# Reading a minibinder's interface with Tlr1173, one swap at a time

The target is the Tlr1173 protein from Cyanophyceae: MRHVNHTFLVDGGRWLLKGTWLEANQEPIPVTGRILVSYGQDDWFSMAAKITFADQVKPELLLQSRGKVELDEQVFTYVLQHSLLGRLEGEGWITPHAIVQQFILLGDVNRCTGFEHYWQLDANHYTLLSGIHNNHRLKHLLEATLERV

The starting minibinder: PTKIEENLALQEEIYDAAYIIVLELIKAGKIKADTQSEINKAIVKLQYGEFAKIMTPKQSKKINKLVSEFKKLAFEIVDE

Modelled complex:
């Protein structure tokens, strides 16, 4: 591993997510979540996450991704199974303070795309902003903090 | 061993099995991947069922079993 300074990805571990889910014309919904990141040999990684909505109406989100980090280019590619959105394919970039991801929904003729921006506060804390677009219109937004547990 | 250590071992087993299957598919002429980057992408996509229609039942059974075990253990850890 050449060097990846982001403990969320490289060291992995268990993380607690706390945040707010936003949809157009809907009240913001507090969310909590738990995340496992597993970083293995030859820079293969996986992530599993469960996100729970405080309103007790929306079904929990179940996320699984697996991918490969290309350390000499500070990039990675992954596939994500998202219980709400389906199967997504994405890529990410690693900067000194951020992990920046962009993805597309597979099989969606209306070109559903999205992004995730993880900003490192320190070795055990990140902020997360993620959003989903459909035809350049923002549909969902998640704003959260991540803390290693 | 801890559940986290077991999860890491399953992850490695999955990538090893998927790599072997990807190479078998290339050798059989069922997929084309000329660079290591293309092979790596195929390994990941195989785990999500990308090649299910061109894999043998033996290949599918092997990978699906491992992925199912990994998913179950990963969410057990997440739920702790």
């Amino acid at each position: 591993m050449r060097h990846v300074n982001h403990t969320f990805l490289v060291d992995g571990g268990r993380w607690l997510l706390k945040g707010t889910w936003l949809e157009a014309n809907q009240e913001p919904i507090p969310v909590t979540g738990r995340i496992l990141v597993s970083y293995g040999q030859d820079d293969w990684f996986s992530m599993a996450a469960k996100i729970t909505f405080a309103d007790q109406v929306k079904p929990e989100l179940l996320l699984q991704s697996r991918g490969k980090v290309e350390l000499d280019e500070q990039v990675f590619t992954y596939v994500l199974q998202h219980s709400l959105l389906g199967r997504l394919e994405g890529e990410g970039w690693i900067t000194p303070h951020a992990i920046v991801q962009q993805f597309i929904l597979l099989g969606d003729v209306n070109r559903c795309t999205g992004f995730e921006h993880y900003w490192q506060l320190d070795a055990n804390h990140y902020t997360l902003l993620s959003g989903i677009h459909n035809n350049h219109r923002l549909k969902h937004l998640l704003e959260a903090t991540l803390e290693r547990v | 061993p801890t559940k986290i250590e077991e999860n890491l071992a399953l992850q490695e087993e999955i990538y090893d099995a998927a790599y072997i299957i990807v190479l078998e598919l290339i050798k059989a002429g069922k997929i084309k991947a000329d660079t290591q980057s293309e092979i790596n992408k195929a390994i990941v996509k195989l785990q999500y069922g990308e090649f299910a229609k061109i894999m043998t039942p033996k290949q599918s059974k092997k990978i699906n079993k491992l992925v199912s075990e990994f998913k179950k253990l990963a969410f057990e850890i997440v739920d702790e």

All structures and binding outcomes here are computed predictions, untested by experiment.

## Helices 1 and 4 against the target's strands

Step 1. What does p.Glu12Phe do to predicted affinity for the target?

Result: Lowers it. Glu12, on binder helix 1, rests against target Gln41, whereas the phenylalanine cannot be placed with confidence. A large nonpolar ring may suit this polar spot poorly. The starting sequence remains the working design.

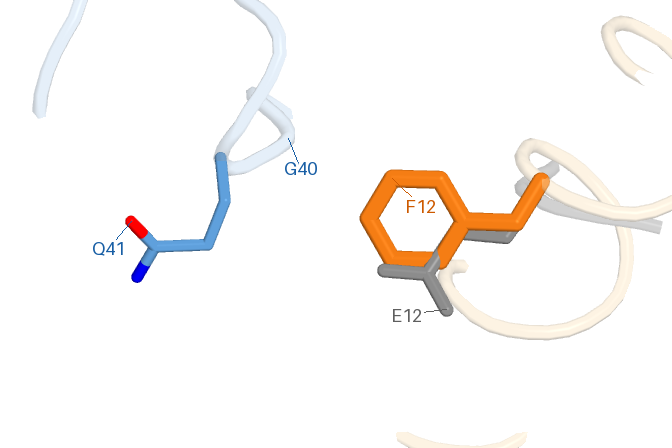
The p.Glu12Phe swap, old side chain gray and new orange, with target Gly40 and Gln41 in blue. Only one of the repeated predictions is pictured each time, with dashes for its possible hydrogen bonds; only those that persist from model to model count as bonds in the text.

Step 2. Does p.Tyr15Lys represent an improvement in predicted binding?

Result: Yes, an improvement. Binder Tyr15 lies against target Trp44 and hydrogen-bonds to the backbone of target Phe45. Lysine keeps the tryptophan contact and trades the bond for a salt bridge with target Asp42, which may outweigh packing lost at binder Glu12 and Asn40. Lys15 joins the working design.

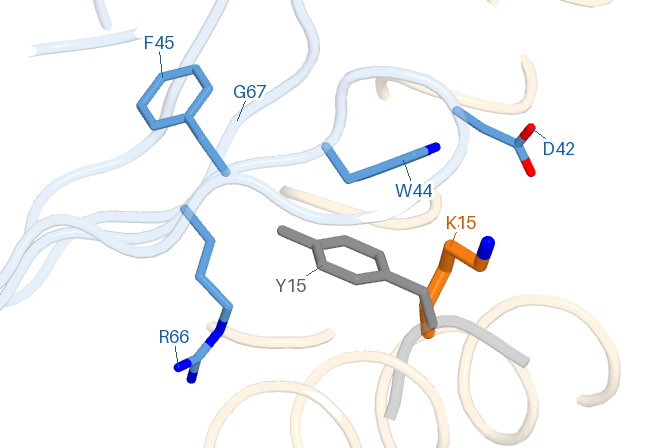
The p.Tyr15Lys swap with target Asp42, Trp44 and Phe45.

Step 3. Weaker or stronger in prediction: the binder with p.Ala74Phe?

Result: Much weaker. Ala74, on binder helix 4, only grazes the target. Phenylalanine presses against target Leu36, Ser38, Ser46, Met47 and Ala48. Added contact need not help: the ring probably crowds a space sized for a methyl group.

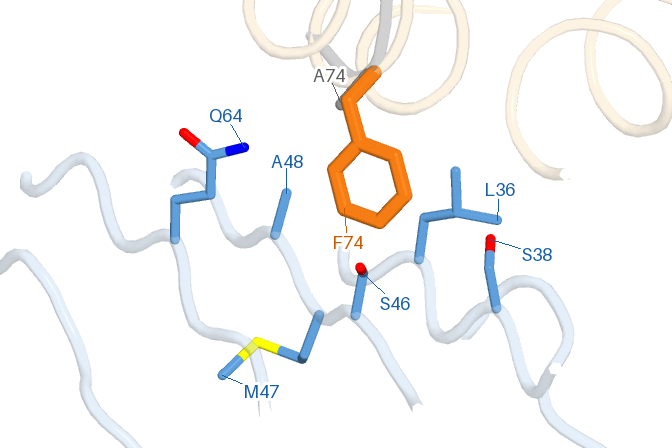
The p.Ala74Phe swap with target Leu36, Ser38, Ser46, Met47 and Ala48.

Step 4. Is the modelled interaction likely to be reinforced by p.Leu8Thr?

Result: No, likely undermined. Binder Leu8 leans on target Ser38, while threonine makes no lasting contact, perhaps because it is too short. Binder Tyr48 also loses its hydrogen bond to the backbone of target Arg66.

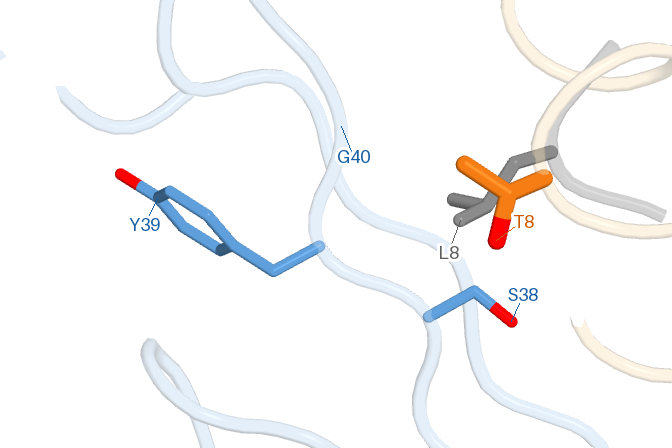
The p.Leu8Thr swap with target Ser38, Tyr39 and Gly40.

Step 5. Is it true that p.Asn7Arg would leave predicted binding unaffected?

Result: No, it would drop sharply. Binder Asn7 hydrogen-bonds to target Ser38. Arginine gives up that bond and merely brushes the surface, and binder Tyr48 and Phe75 lose contacts too. The site seems to favor a more compact hydrogen-bonding group.

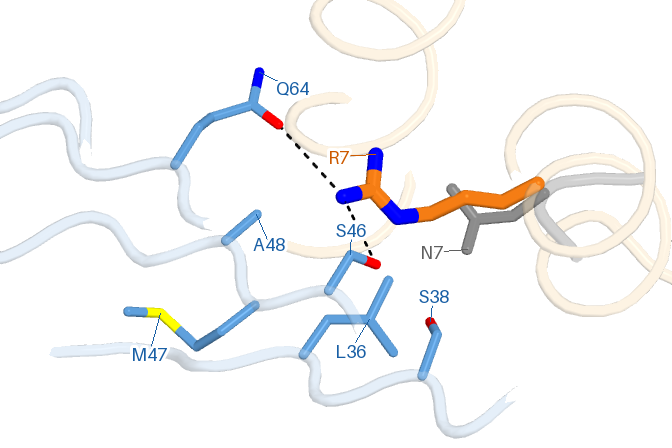
The p.Asn7Arg swap with target Leu36, Ser38 and Ser46.

## The end of helix 2

Step 6. What does p.Tyr48Asn do to computed affinity?

Result: Raises it greatly. Binder Tyr48 spreads across target Ser65, Arg66, Val79, Gln81 and Arg87. Asparagine stays against Val79 and Arg87 and hydrogen-bonds to Gln81 and the backbone of target Leu88. Binder Gln11 and Gln47 gain hydrogen bonds as well, although Lys15 loses its salt bridge. Removing the bulky ring may let the helices settle better. The working design now carries Lys15 and Asn48.

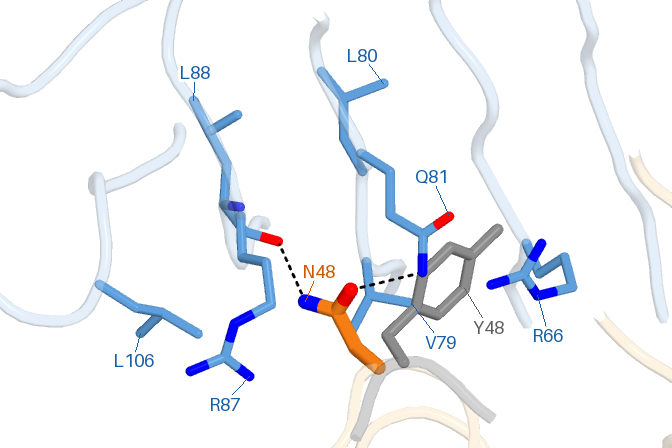
The p.Tyr48Asn swap with target Arg66, Val79, Gln81, Arg87 and Leu88.

## Polar partners around the interface

Step 7. Does p.Ile4Glu improve predicted binding?

Result: No; it is neither better nor worse. Binder Ile4 has no stable partner on the target, and glutamate forms a salt bridge with target Arg14. Such pairs often gain little when water competes for both charges, which may be the case here. Ile4 stays.

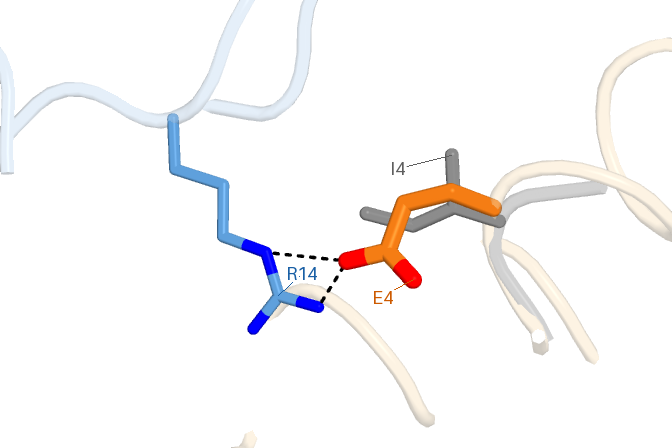
The p.Ile4Glu swap with target Arg14.

Step 8. Weaker or stronger, as modelled: the binder with p.Phe70Leu?

Result: Neither. Binder Phe70 sits against target Ser46, Gln64 and Arg66, while leucine only skims the latter two. Binder Gln11 and Phe75 pick up packing, possibly compensating. The ring appears dispensable, but the working design keeps it.

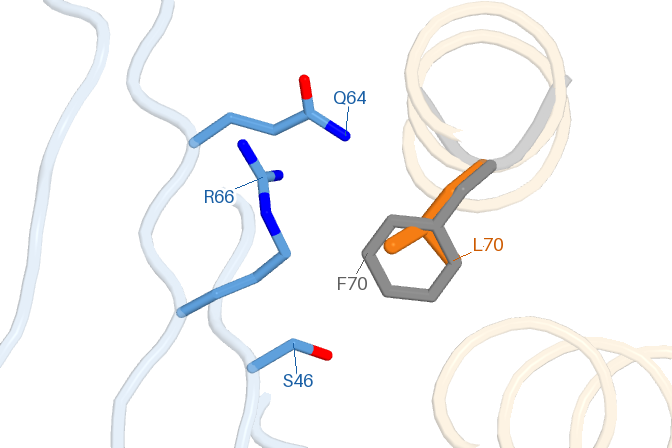
The p.Phe70Leu swap with target Ser46, Gln64 and Arg66.

Step 9. Is p.Lys45His expected to reinforce the interaction?

Result: No, it is likely left as is. Binder Lys45 forms a salt bridge with target Glu89. Histidine hydrogen-bonds to the same glutamate and touches target Val79, apparently an even trade. Lys45 is retained.

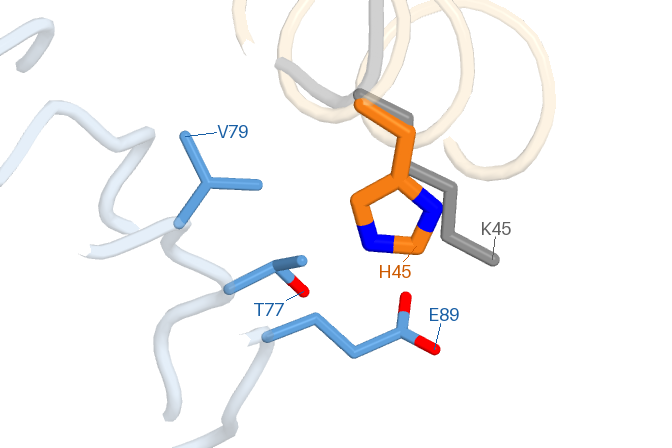
The p.Lys45His swap with target Val79 and Glu89.

Step 10. Is it true that p.Leu8Tyr would leave computed binding unaffected?

Result: Yes, essentially unaffected. Tyrosine keeps leucine's contact with target Ser38, extends over target Tyr39 and Gly40, and hydrogen-bonds to the Tyr39 backbone. Taken with the threonine result, this suggests that reaching the strand matters more than covering it. Leu8 stays in the binder.

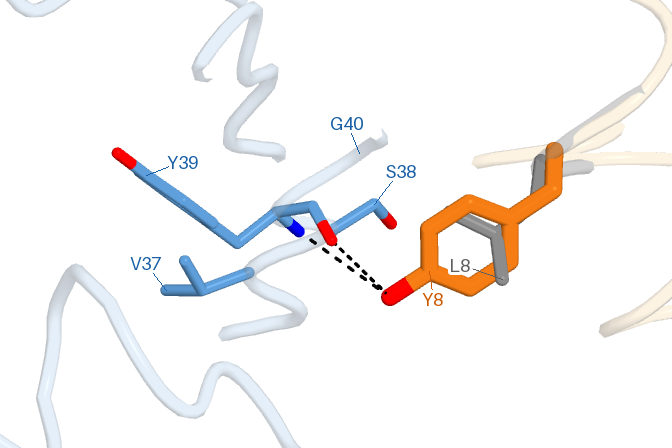
The p.Leu8Tyr swap with target Ser38, Tyr39 and Gly40.

Step 11. What does p.Glu12Asp do to predicted affinity?

Result: Leaves it about unchanged. In the working design, Glu12 now hardly reaches target Gln41, and the shorter aspartate has no persistent contact, so there seems little to lose. Unlike phenylalanine, aspartate preserves the charge and polarity. Glutamate stays.

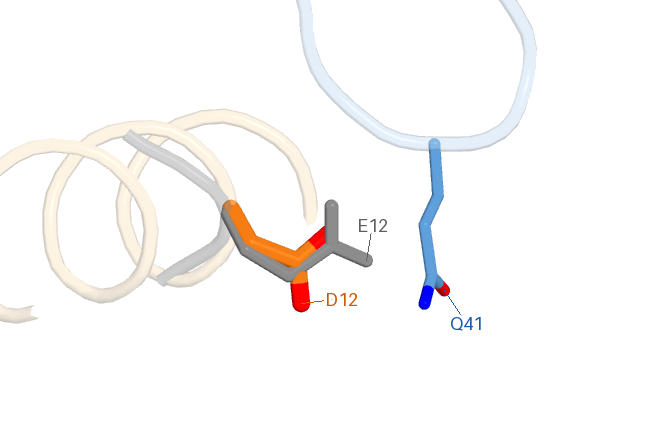
The p.Glu12Asp swap with target Gln41.

## The far end of helix 4

Step 12. Does the p.Ile77Trp variant represent an improvement in modelled binding?

Result: No, a regression. Both residues hydrogen-bond through their backbone to target Arg14, but tryptophan loses isoleucine's packing against target Leu36. Neighboring binder Val78 also leaves target Ala48. Polar contacts gained elsewhere apparently cannot make up for a poorer nonpolar fit.

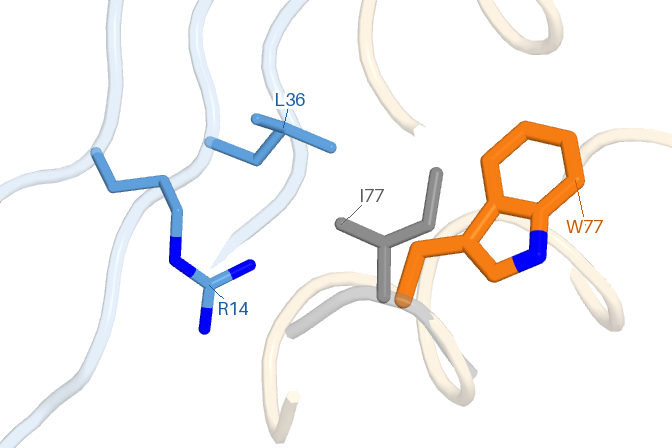
The p.Ile77Trp swap with target Arg14 and Leu36.

Step 13. Is the binder with p.Phe75Val predicted to be weaker or stronger?

Result: Weaker. Binder Phe75 covers target Ala48 and Leu62, a nonpolar patch. Valine makes only glancing contact with target Gln64, and is probably too short to reach the patch.

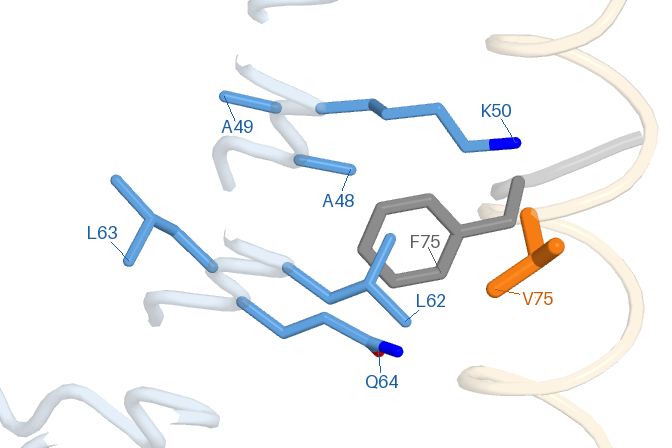
The p.Phe75Val swap with target Ala48, Leu62 and Gln64.

Step 14. Is the computed interaction likely to be reinforced by p.Phe75Tyr?

Result: No, likely left as is. Tyrosine keeps target Ala48, exchanges target Leu62 for Lys50 and Gln64, and hydrogen-bonds to the backbone of target Leu63. The new contacts may simply balance those given up. Phe75 remains in the working design.

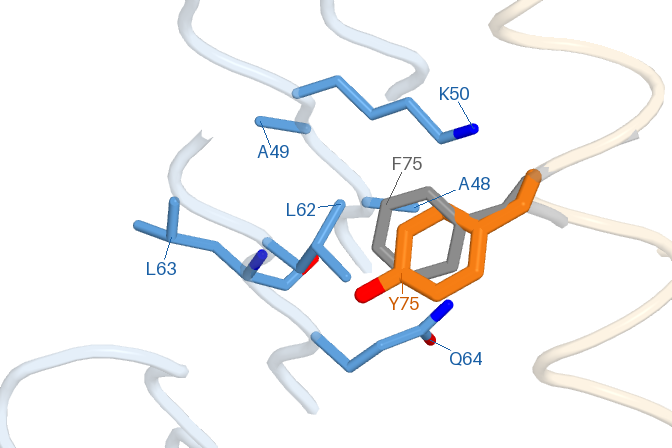
The p.Phe75Tyr swap with target Ala48, Lys50, Leu62, Leu63 and Gln64.

## Across the face of the target's sheet

Step 15. Is it true that p.Asn48Val would leave predicted binding unaffected?

Result: Yes, essentially unaffected. Valine loses asparagine's hydrogen bonds to target Gln81 and Leu88, but still touches target Val79 and bonds through its backbone to target Arg87. This suggests that the gain in step 6 owes more to shedding tyrosine's bulk than to asparagine's polar group. Asn48 is kept.

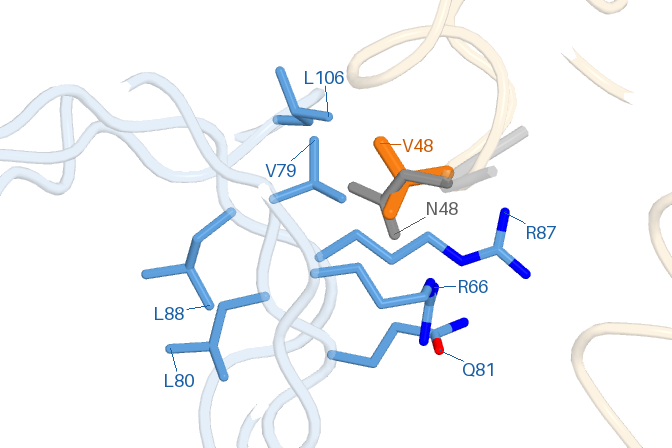
The p.Asn48Val swap with target Val79, Gln81, Arg87 and Leu88.

Step 16. What does p.Lys41Asn do to modelled affinity?

Result: Leaves it about the same. Binder Lys41 lies against target Thr77, which the shorter asparagine scarcely reaches. That contact seems to contribute little, and the working design is unchanged.

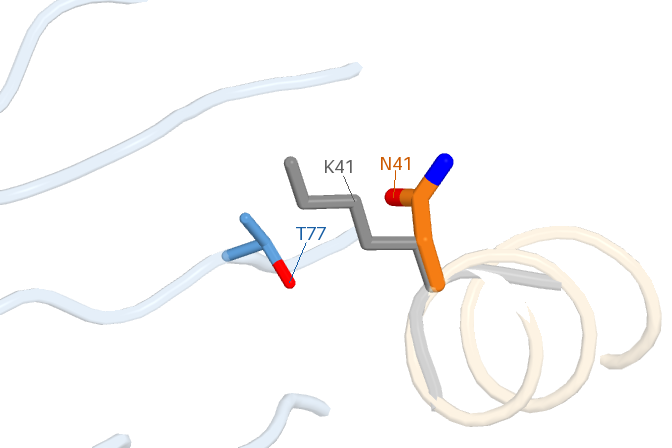
The p.Lys41Asn swap with target Thr77.

Step 17. Does p.Phe70His represent an improvement in predicted binding?

Result: Yes, an improvement. Histidine gives up phenylalanine's packing against target Ser46 and Gln64, but stays on target Arg66 and hydrogen-bonds to it. Binder Gln47 loses its own bonds to that arginine, while binder Gly49 gains a backbone bond to target Arg87. A polar ring may suit these surroundings better than phenylalanine or leucine, whose side chains cannot make such a bond. His70 joins the working design.

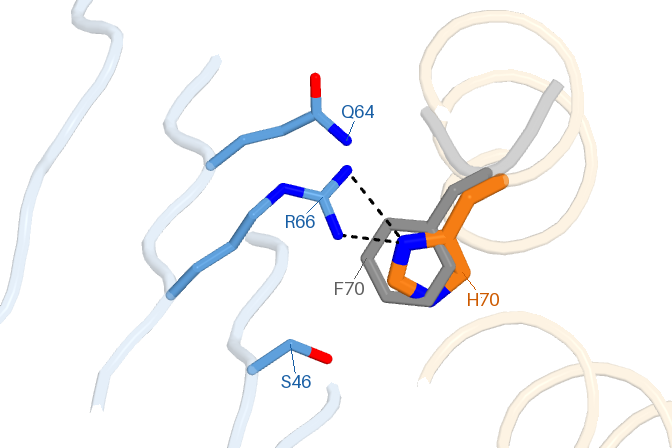
The p.Phe70His swap with target Ser46, Gln64 and Arg66.

Step 18. Weaker or stronger in prediction: the binder with p.Phe75Met?

Result: Neither. Binder Phe75 now contacts target Ala48, Ala49, Lys50 and Leu62, while methionine meets Leu62 and target Gln64. Set beside valine and tyrosine, this suggests that the position needs nonpolar reach, with or without a ring. Phe75 stays.

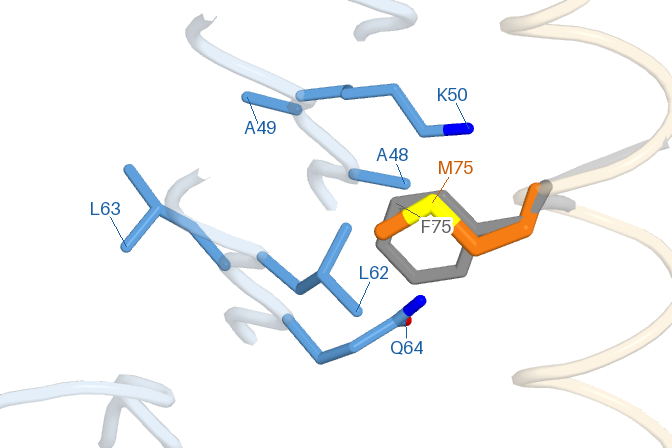
The p.Phe75Met swap with target Ala48, Lys50, Leu62 and Gln64.

Step 19. Is p.Asn7His expected to reinforce the interaction?

Result: No, it is likely left as is. Histidine preserves asparagine's hydrogen bond to target Ser38 and adds contact with target Leu36. Keeping that bond may be why it is tolerated where arginine is not. The binder retains Asn7.

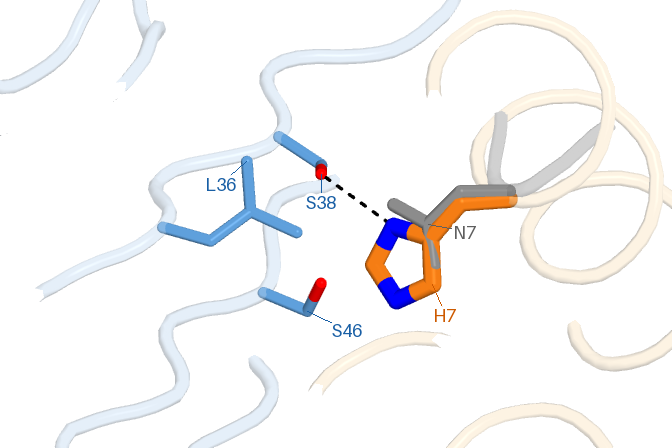
The p.Asn7His swap with target Leu36, Ser38 and Ser46.

## The whole interface

The best design of the series carries p.Tyr15Lys/p.Tyr48Asn/p.Phe70His and is predicted to bind far better than the start, with a confidently modelled interface.

Its sequence: PTKIEENLALQEEIKDAAYIIVLELIKAGKIKADTQSEINKAIVKLQNGEFAKIMTPKQSKKINKLVSEHKKLAFEIVDE

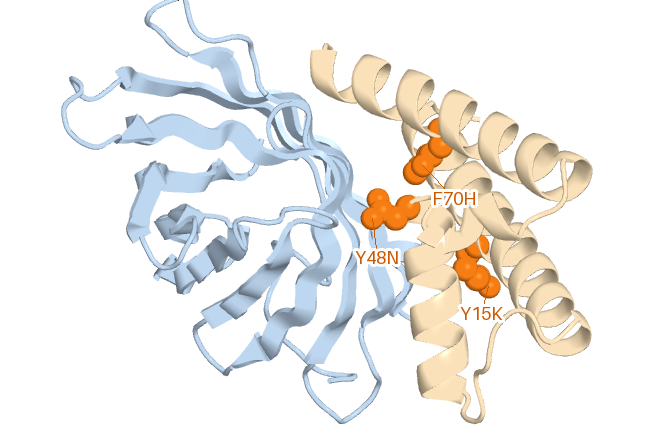
The whole final complex, target pale blue and binder pale orange, with the side chains of p.Tyr15Lys/p.Tyr48Asn/p.Phe70His as orange spheres.

What, then, does this target want? The predictions favor side chains sized to sit neatly against its strands. On binder helix 1, that means asparagine or histidine at position 7 to hydrogen-bond with target Ser38, and leucine or tyrosine at 8 to reach the same strand. Lysine is preferred to tyrosine at 15, beside target Trp44, although its salt bridge is absent from the final model. Binder Gln11, never varied, hydrogen-bonds to the target's backbone and to its Ser46.

On helix 2, the largest predicted gain comes from a compact residue at position 48, where asparagine or valine sits against target Val79. Lysine or histidine at 45 serves target Glu89. Binder Asn40, Ile43 and Val44 gather around target Trp44, though their importance is untested.

On helix 4, the predictions favor histidine at 70 to bond with target Arg66, a small residue at 74, phenylalanine, tyrosine or methionine at 75 near target Ala48 and Leu62, and isoleucine at 77 against target Leu36. Binder Asp79 and Glu80, also untested, form salt bridges with target Lys50 and Arg14, respectively.

The predictions argue against large aromatic rings at binder positions 12, 48, 74 and 77, arginine at 7, and short branched side chains at 8 and 75. An extra salt bridge or a broader contact is no assurance of better predicted binding.